Designing a minibinder against a Roseovarius DUF6497 family protein

How can a small helical protein grip a surface that is partly greasy and partly charged? This site on a DUF6497 family protein from Roseovarius combines strands, loops and a little helix, with nonpolar side chains such as M95, F103 and F118 alongside charged ones such as R38, D96 and E104. A binder has to cover nonpolar surface while compensating any polar group it takes away from water.

Target sequence: MSFLALPSVAEPVTLPSGGQVDLHEILTESGDDAKVTRLRYVTIGYAPDAAGQDSTLRDATFLCQNRALPILSQPTDGQTIIISLADRAAPFGVMDASVAQIFEVFTVRNDTCIWEAF

Starting binder, 65 residues: SEEEIEREADIIFLKHLDILLRRIEAEGGASPAETERRINALVRHLESMYLGISFAETYRRLAAQ

All structures and binding changes here are a computational model's predictions, not observations. Each variant is built on the baseline, the best design so far, and compared with it. Substitutions are always in the binder, and their contact partners belong to the target.

1. What do E8->V and I12->V do? In the first helix, both old residues rest on target M95 and A97, and E8 also hydrogen-bonds to the A97 backbone while lying near the like-charged D96. Prediction: the variant is a poorer predicted binder. V8 keeps its packing without the hydrogen bond, and V12 reaches only M95. Thinner coverage of this loop may outweigh any relief from charge repulsion.

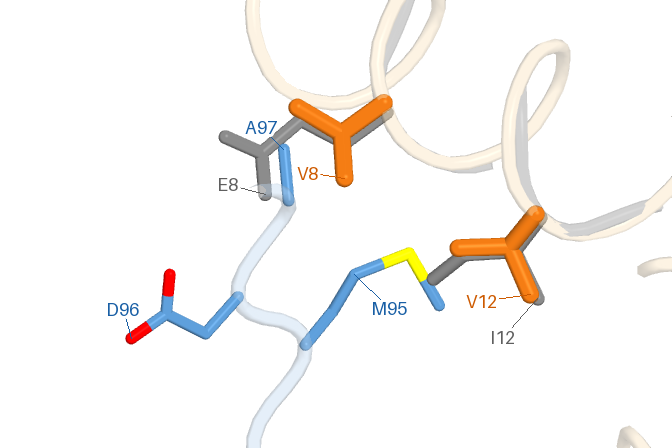
E8->V and I12->V by target M95, D96 and A97, with old side chains gray, new ones orange and target residues blue. Dashes in these pictures mark polar contacts in a single prediction; the text counts only contacts that most of the models share.

2. How does the binder respond to R22->Q, R23->V, R38->A and F55->L? R22 has no steady partner, R23 forms a salt bridge with target E104 and lies against W115, binder R38 packs and hydrogen-bonds at target F118, and F55 touches M95. Prediction: it becomes a much poorer predicted binder. No reliable bound arrangement emerges. Valine cannot form the salt bridge, but that is only one suspect among several.

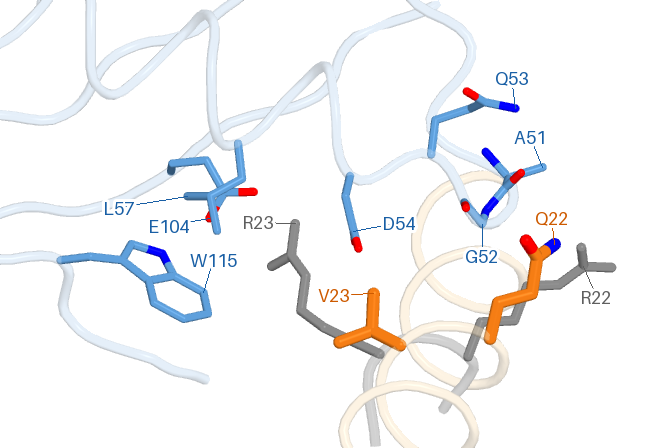
R23->V and R22->Q overlaid on the baseline pose, near target Q53, E104 and W115.

3. What follows from E8->A, A9->R, L51->H and F55->A? E8, A9 and F55 all touch target M95, while L51, in a binder loop, pairs backbone to backbone with G93. Prediction: a far poorer predicted binder results. Its placement is uncertain, perhaps because two shortened side chains and a bulky new charge disrupt the packing around M95.

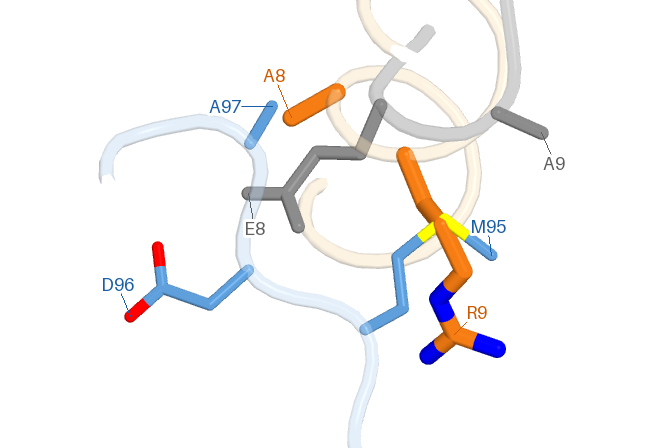
E8->A and A9->R overlaid on the baseline pose, near target M95, D96 and A97.

4. What is the effect of L20->Y with L51->M? L20 leans on target F118, and L51 on G93. Prediction: this is a poorer predicted binder. Both new residues keep those contacts. Binder A41 now touches F118, while binder R38 loses its hydrogen bond to that residue's backbone, so the larger tyrosine may be rearranging this corner.

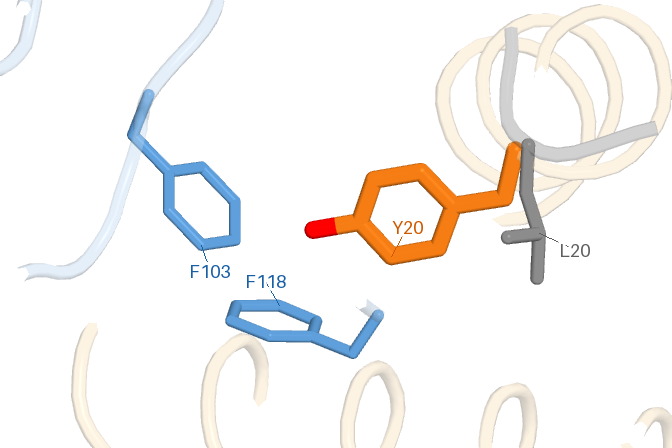
L20->Y beside target F103 and F118.

5. How do I11->A and H45->L fare? I11 covers target A97, and H45, in the second helix, contacts F103, V105 and F118. Prediction: together they make a poorer predicted binder. A11 only grazes A97 and L45 misses F103, although binder M49 and Y50 gain packing on target I82 and F103, respectively. Uncovering A97 is a plausible cost, but the two substitutions cannot be separated.

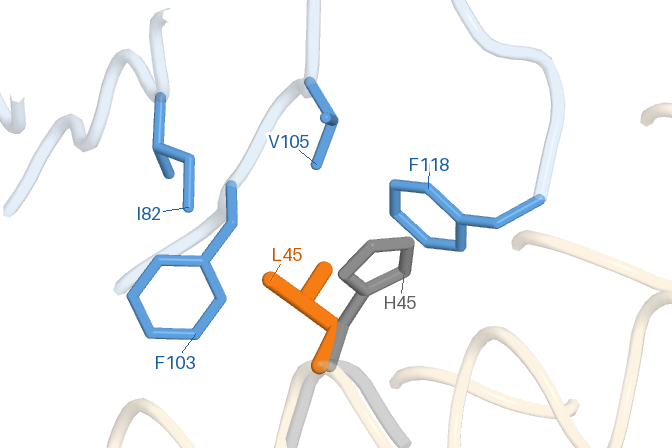
H45->L among target I82, F103, V105 and F118.

6. What happens with E8->Q and I19->Q? E8 bonds to the target A97 backbone near the acidic D96, and I19 just brushes I102. Prediction: the variant is a better predicted binder and becomes the baseline. Q8 retains the packing and hydrogen bond without the negative charge, which probably eases repulsion. The Q19 backbone also hydrogen-bonds to target Q53, so either substitution could contribute.

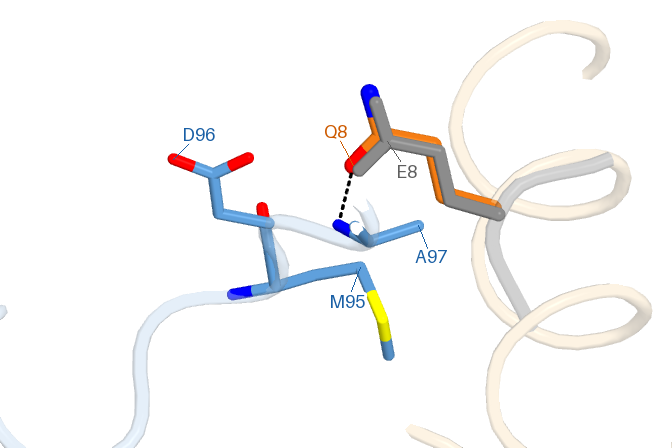
E8->Q beside target M95, D96 and A97.

7. Where do Q8->S and R23->Y lead? Q8 packs on target M95 and A97 and bonds to the A97 backbone. R23 now touches Q53 and W115, bridges to E104 and bonds to the F118 backbone. Prediction: they give a much poorer predicted binder. Both positions keep their packing but lose their bonds to the target backbone. Y23 hydrogen-bonds to E104, yet a neutral hydroxyl is probably a weak stand-in for a positive charge.

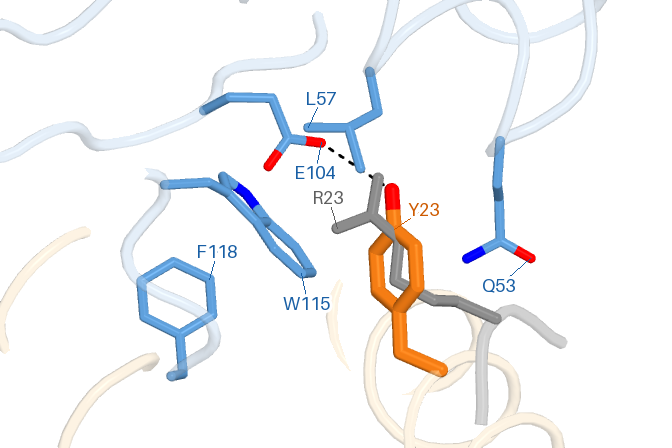
R23->Y near target Q53, E104, W115 and F118.

8. What comes of E27->V, R38->M, L42->M and Y50->K? E27 grazes target W115, binder R38 and L42 touch F118, and L42 also meets F103. Binder Y50 packs against target V94 and M95 and hydrogen-bonds to Q101. Prediction: this variant is a far poorer predicted binder. It has no dependable docked position. Putting a charge in place of a ring on nonpolar surface could be costly, though the other substitutions may share the blame.

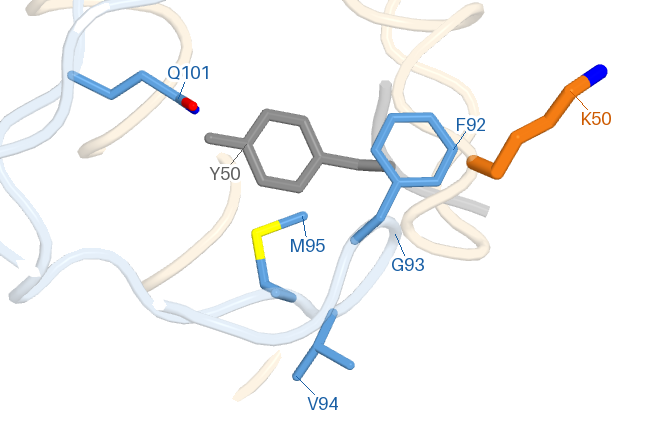
Y50->K overlaid on the baseline pose, near target V94, M95 and Q101.

9. How does the interface take I12->W, Q19->F, R23->L and R38->F? The old residues contact target M95 and A97, Q53, the E104 and W115 region, and F118, respectively. Prediction: the result is a much poorer predicted binder. The model cannot place it with confidence. Three new aromatic rings may crowd the interface, and leucine offers E104 no charge.

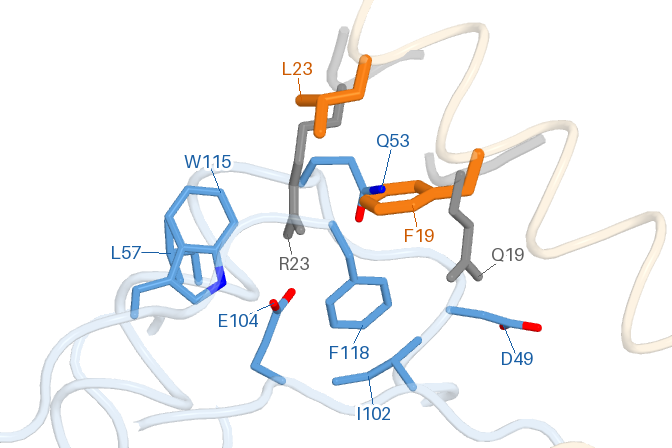
R23->L and Q19->F overlaid on the baseline pose, near target Q53, E104 and W115.

10. What about K15->F, Q19->I, H45->N and M49->G? K15 and Q19 hydrogen-bond to target A97 and Q53, H45 covers F103, V105 and F118, and M49 packs on F103 while pairing with the G93 backbone. Prediction: it is about as good a predicted binder as the baseline, which stays. F15 settles on target D49 and I102, and I19 on target A50. N45 keeps only F118, and G49 makes only glancing contacts, without the G93 bond. Gains along the first helix may offset losses along the second.

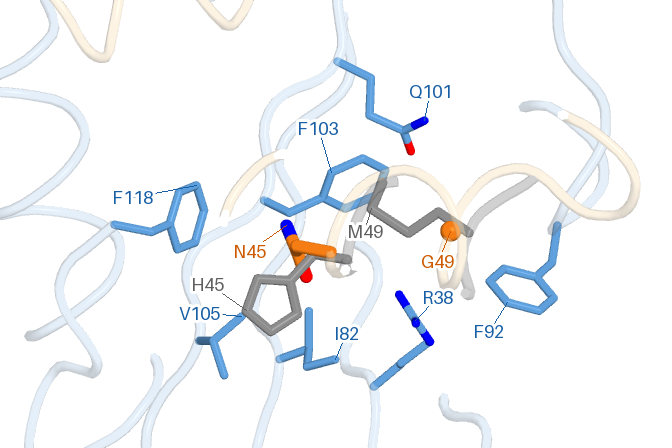
M49->G and H45->N near target R38, F103, V105 and F118.

11. What do I12->T and L46->E change? I12 spans target M95 and A97, and L46 sits on F103. Prediction: the pair yields a poorer predicted binder. T12 loses A97, as valine did, and E46 holds an acid against the F103 ring. Binder S48 and M49 also lose hydrogen bonds to target R38 and G93. Polar side chains seem ill suited to one or both of these greasy spots.

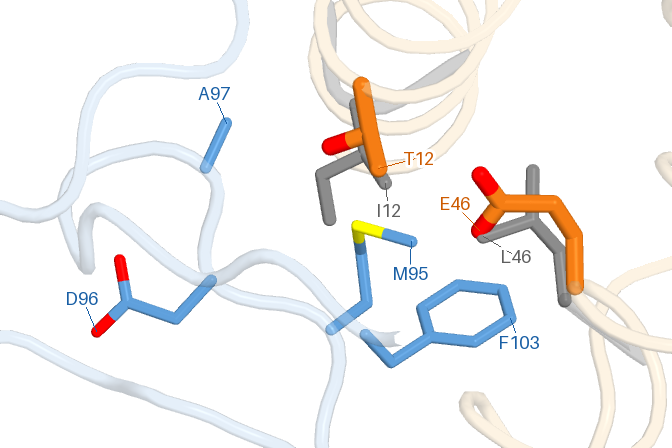
I12->T and L46->E with target M95, A97 and F103.

12. How do L42->K and M49->E perform? Both old residues pack on target F103, with L42 also touching F118 and M49 bonding to the G93 backbone. Prediction: a better predicted binder emerges, and both substitutions carry forward. E49 preserves the methionine's contacts and adds a salt bridge to target R38, a likely source of the gain. K42 still touches F118, while binder R38 shifts to target A117.

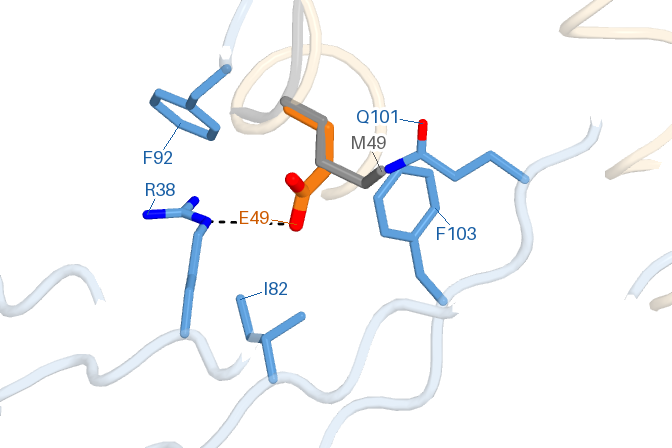
M49->E near target R38, F92 and F103.

13. What is the result of Q8->M and A41->L? Q8 packs and hydrogen-bonds at the target's M95 to A97 loop, and A41 touches F118. Prediction: the variant is neither a better nor a poorer predicted binder, and the baseline stands. Both new side chains keep the same packing partners. M8 lacks the hydrogen bond, which suggests that the bond is dispensable or that extra nonpolar bulk compensates.

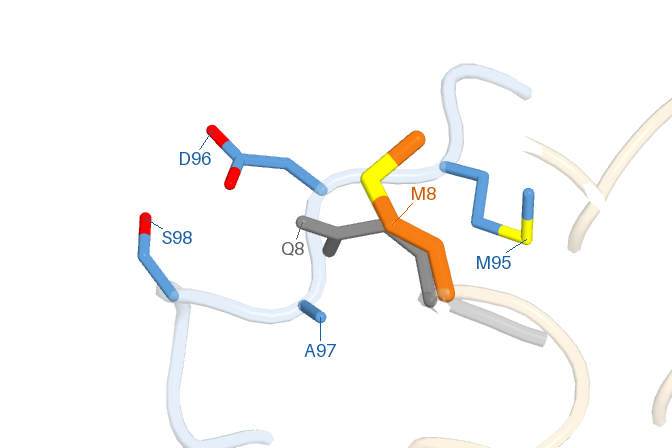
Q8->M beside target M95, D96 and A97.

14. What happens under R23->I and E49->D? R23 forms a salt bridge with target E104, and E49 forms one with target R38. Prediction: the design is a far poorer predicted binder. No trustworthy complex is found. Isoleucine removes one bridge, and aspartate, one carbon shorter than glutamate, may struggle to maintain the other.

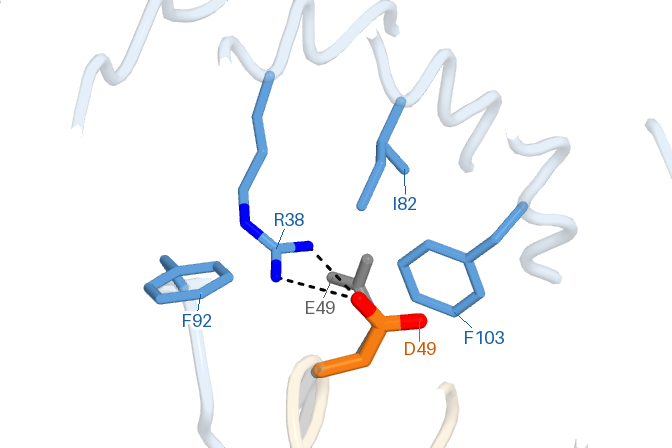
E49->D near target R38, F92 and F103.

15. How do K15->F, Q19->I, A41->G and H45->N play out? K15 now bridges to target D49, Q19 contacts Q53, A41 touches F118, and H45 covers F103, V105 and F118. Prediction: this is a better predicted binder and the new baseline. F15 packs on target D49 and I102, and binder D18, I19 and R22 meet target A50. G41 scarcely reaches F118, while N45 retains V105 and F118. Broader packing by the first helix may explain the gain. Variant 10 shares three of these substitutions but has glycine at 49, one of several differences that could matter.

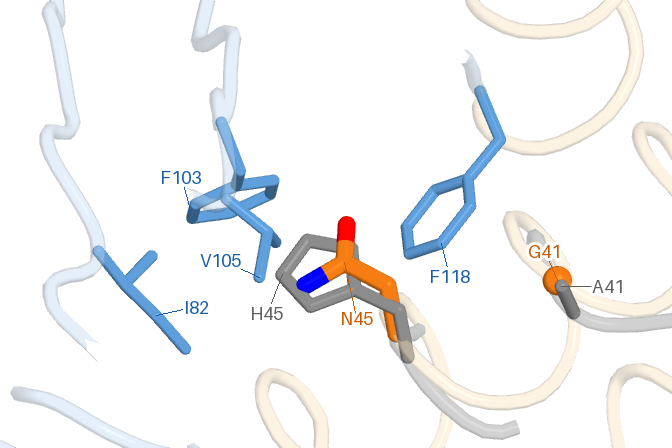
H45->N and A41->G near target F103, V105 and F118.

16. What do R22->E, E27->A, R38->Q and E49->S bring? R22 rests on target A50 and Q53, E27 grazes W115, binder R38 holds A117, and E49 pairs with target R38. Prediction: they produce a much poorer predicted binder. Its docking is unresolved. Serine cannot keep the salt bridge, and glutamate at 22 brings negative charge toward the loop bearing target D49. Either could contribute.

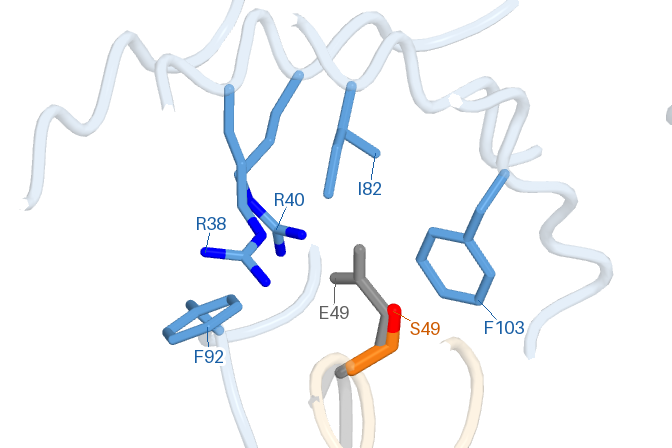
E49->S overlaid on the baseline pose, near target R38, R40 and F103.

17. What follows E27->P and E49->K? E27, in the first helix, has only a light contact with target W115, while E49 engages target R38, G93 and F103. Prediction: the variant is a far poorer predicted binder. The binding geometry is uncertain. Lysine would face an arginine of like charge, and proline may distort the helix.

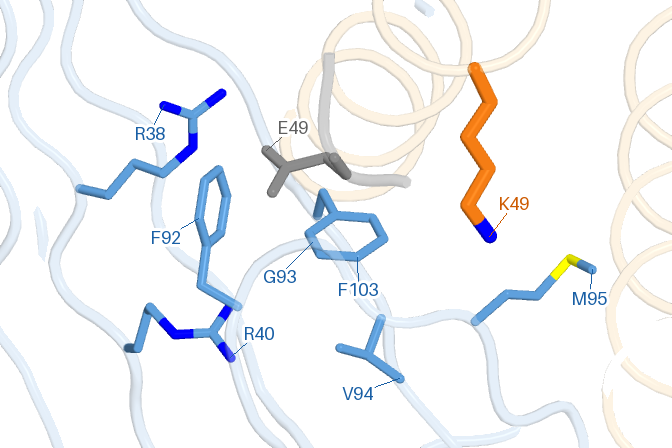
E49->K overlaid on the baseline pose, near target R38, R40 and F103.

18. How do R23->A and I53->Q turn out? R23 hydrogen-bonds to target Q53, lies on W115 and bridges to E104, while the binder's loop residue I53 covers M95. Prediction: a much poorer predicted binder is the outcome. No credible placement is available to inspect. Alanine is too short for the arginine's network, and glutamine is probably a less suitable cover for methionine.

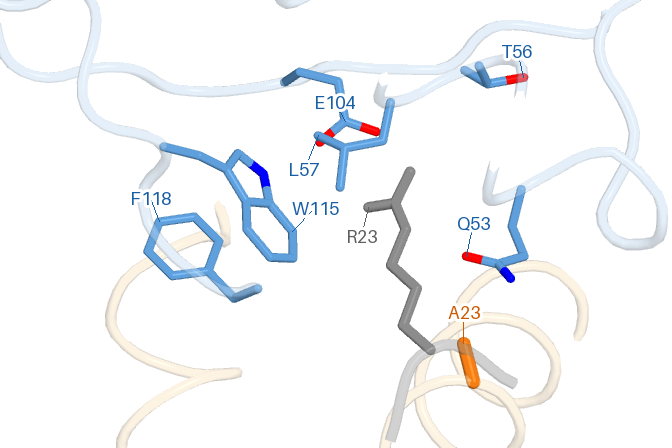
R23->A overlaid on the baseline pose, near target Q53, E104 and W115.

19. What is the effect of R23->L with G41->F? R23 ties together target Q53, E104 and W115, and G41 hardly touches F118. Prediction: this one is a poorer predicted binder. L23 still packs on Q53 and W115 but makes no polar bonds. F41 reaches target V105, E116 and F118, while binder L20, K42 and N45 all lose F118. The ring apparently displaces existing packing, and the missing salt bridge may add to the cost.

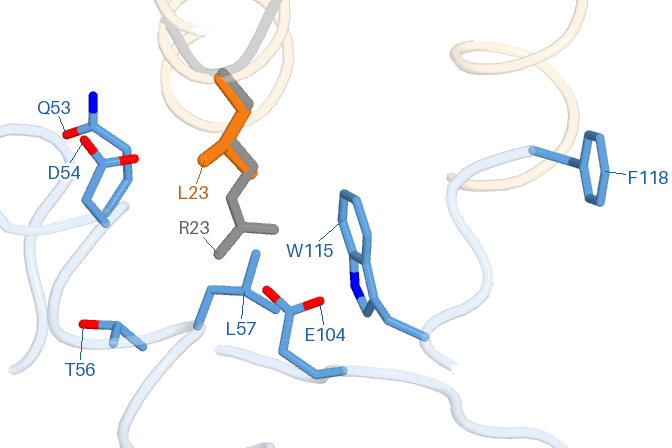
R23->L near target Q53, E104 and W115.

The best design overall is variant 15, a far better predicted binder than the start, with a confidently modelled interface. Its net substitutions are E8->Q, K15->F, A41->G, L42->K, H45->N and M49->E, with position 19 back to isoleucine.

Final binder: SEEEIERQADIIFLFHLDILLRRIEAEGGASPAETERRINGKVRNLESEYLGISFAETYRRLAAQ

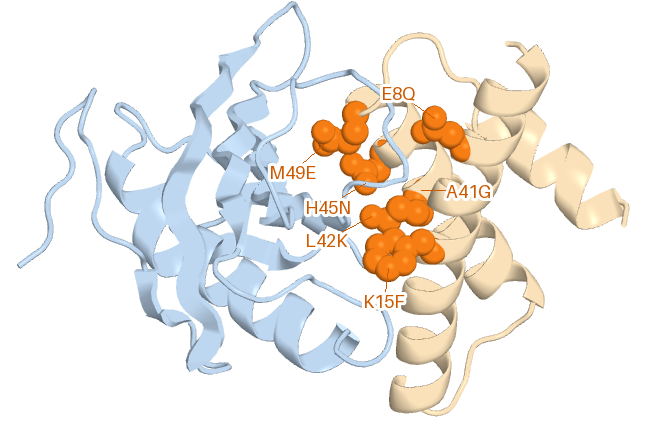
The final complex, with the target pale blue, the binder pale orange and side chains that differ from the start as orange spheres.

What does this target want from a binder? The predictions favor nonpolar packing framed by two salt bridges, although no substitution is tested alone. Binder R23 pairs with target E104 while contacting Q53 and W115, and every variant replacing it is a poorer predicted binder. Binder E49 pairs with target R38, where its length and negative charge both appear useful.

Around target M95 and A97, the predictions favor isoleucine at binder positions 11, 12 and 53, tyrosine at 50 and a long, uncharged side chain at 8. Binder L46 covers target F103, L20 covers F118, and F15 and I19 extend the packing to target I102 and A50. Hydrogen bonds from binder H16, E49 and L51 secure the target backbone at Q101 and G93.

The predictions argue against shrinking or charging the side chains that cover those nonpolar patches, removing the positive charge at binder position 23 or putting one at 49, and crowding target F118 with aromatic rings at binder positions 20 or 41.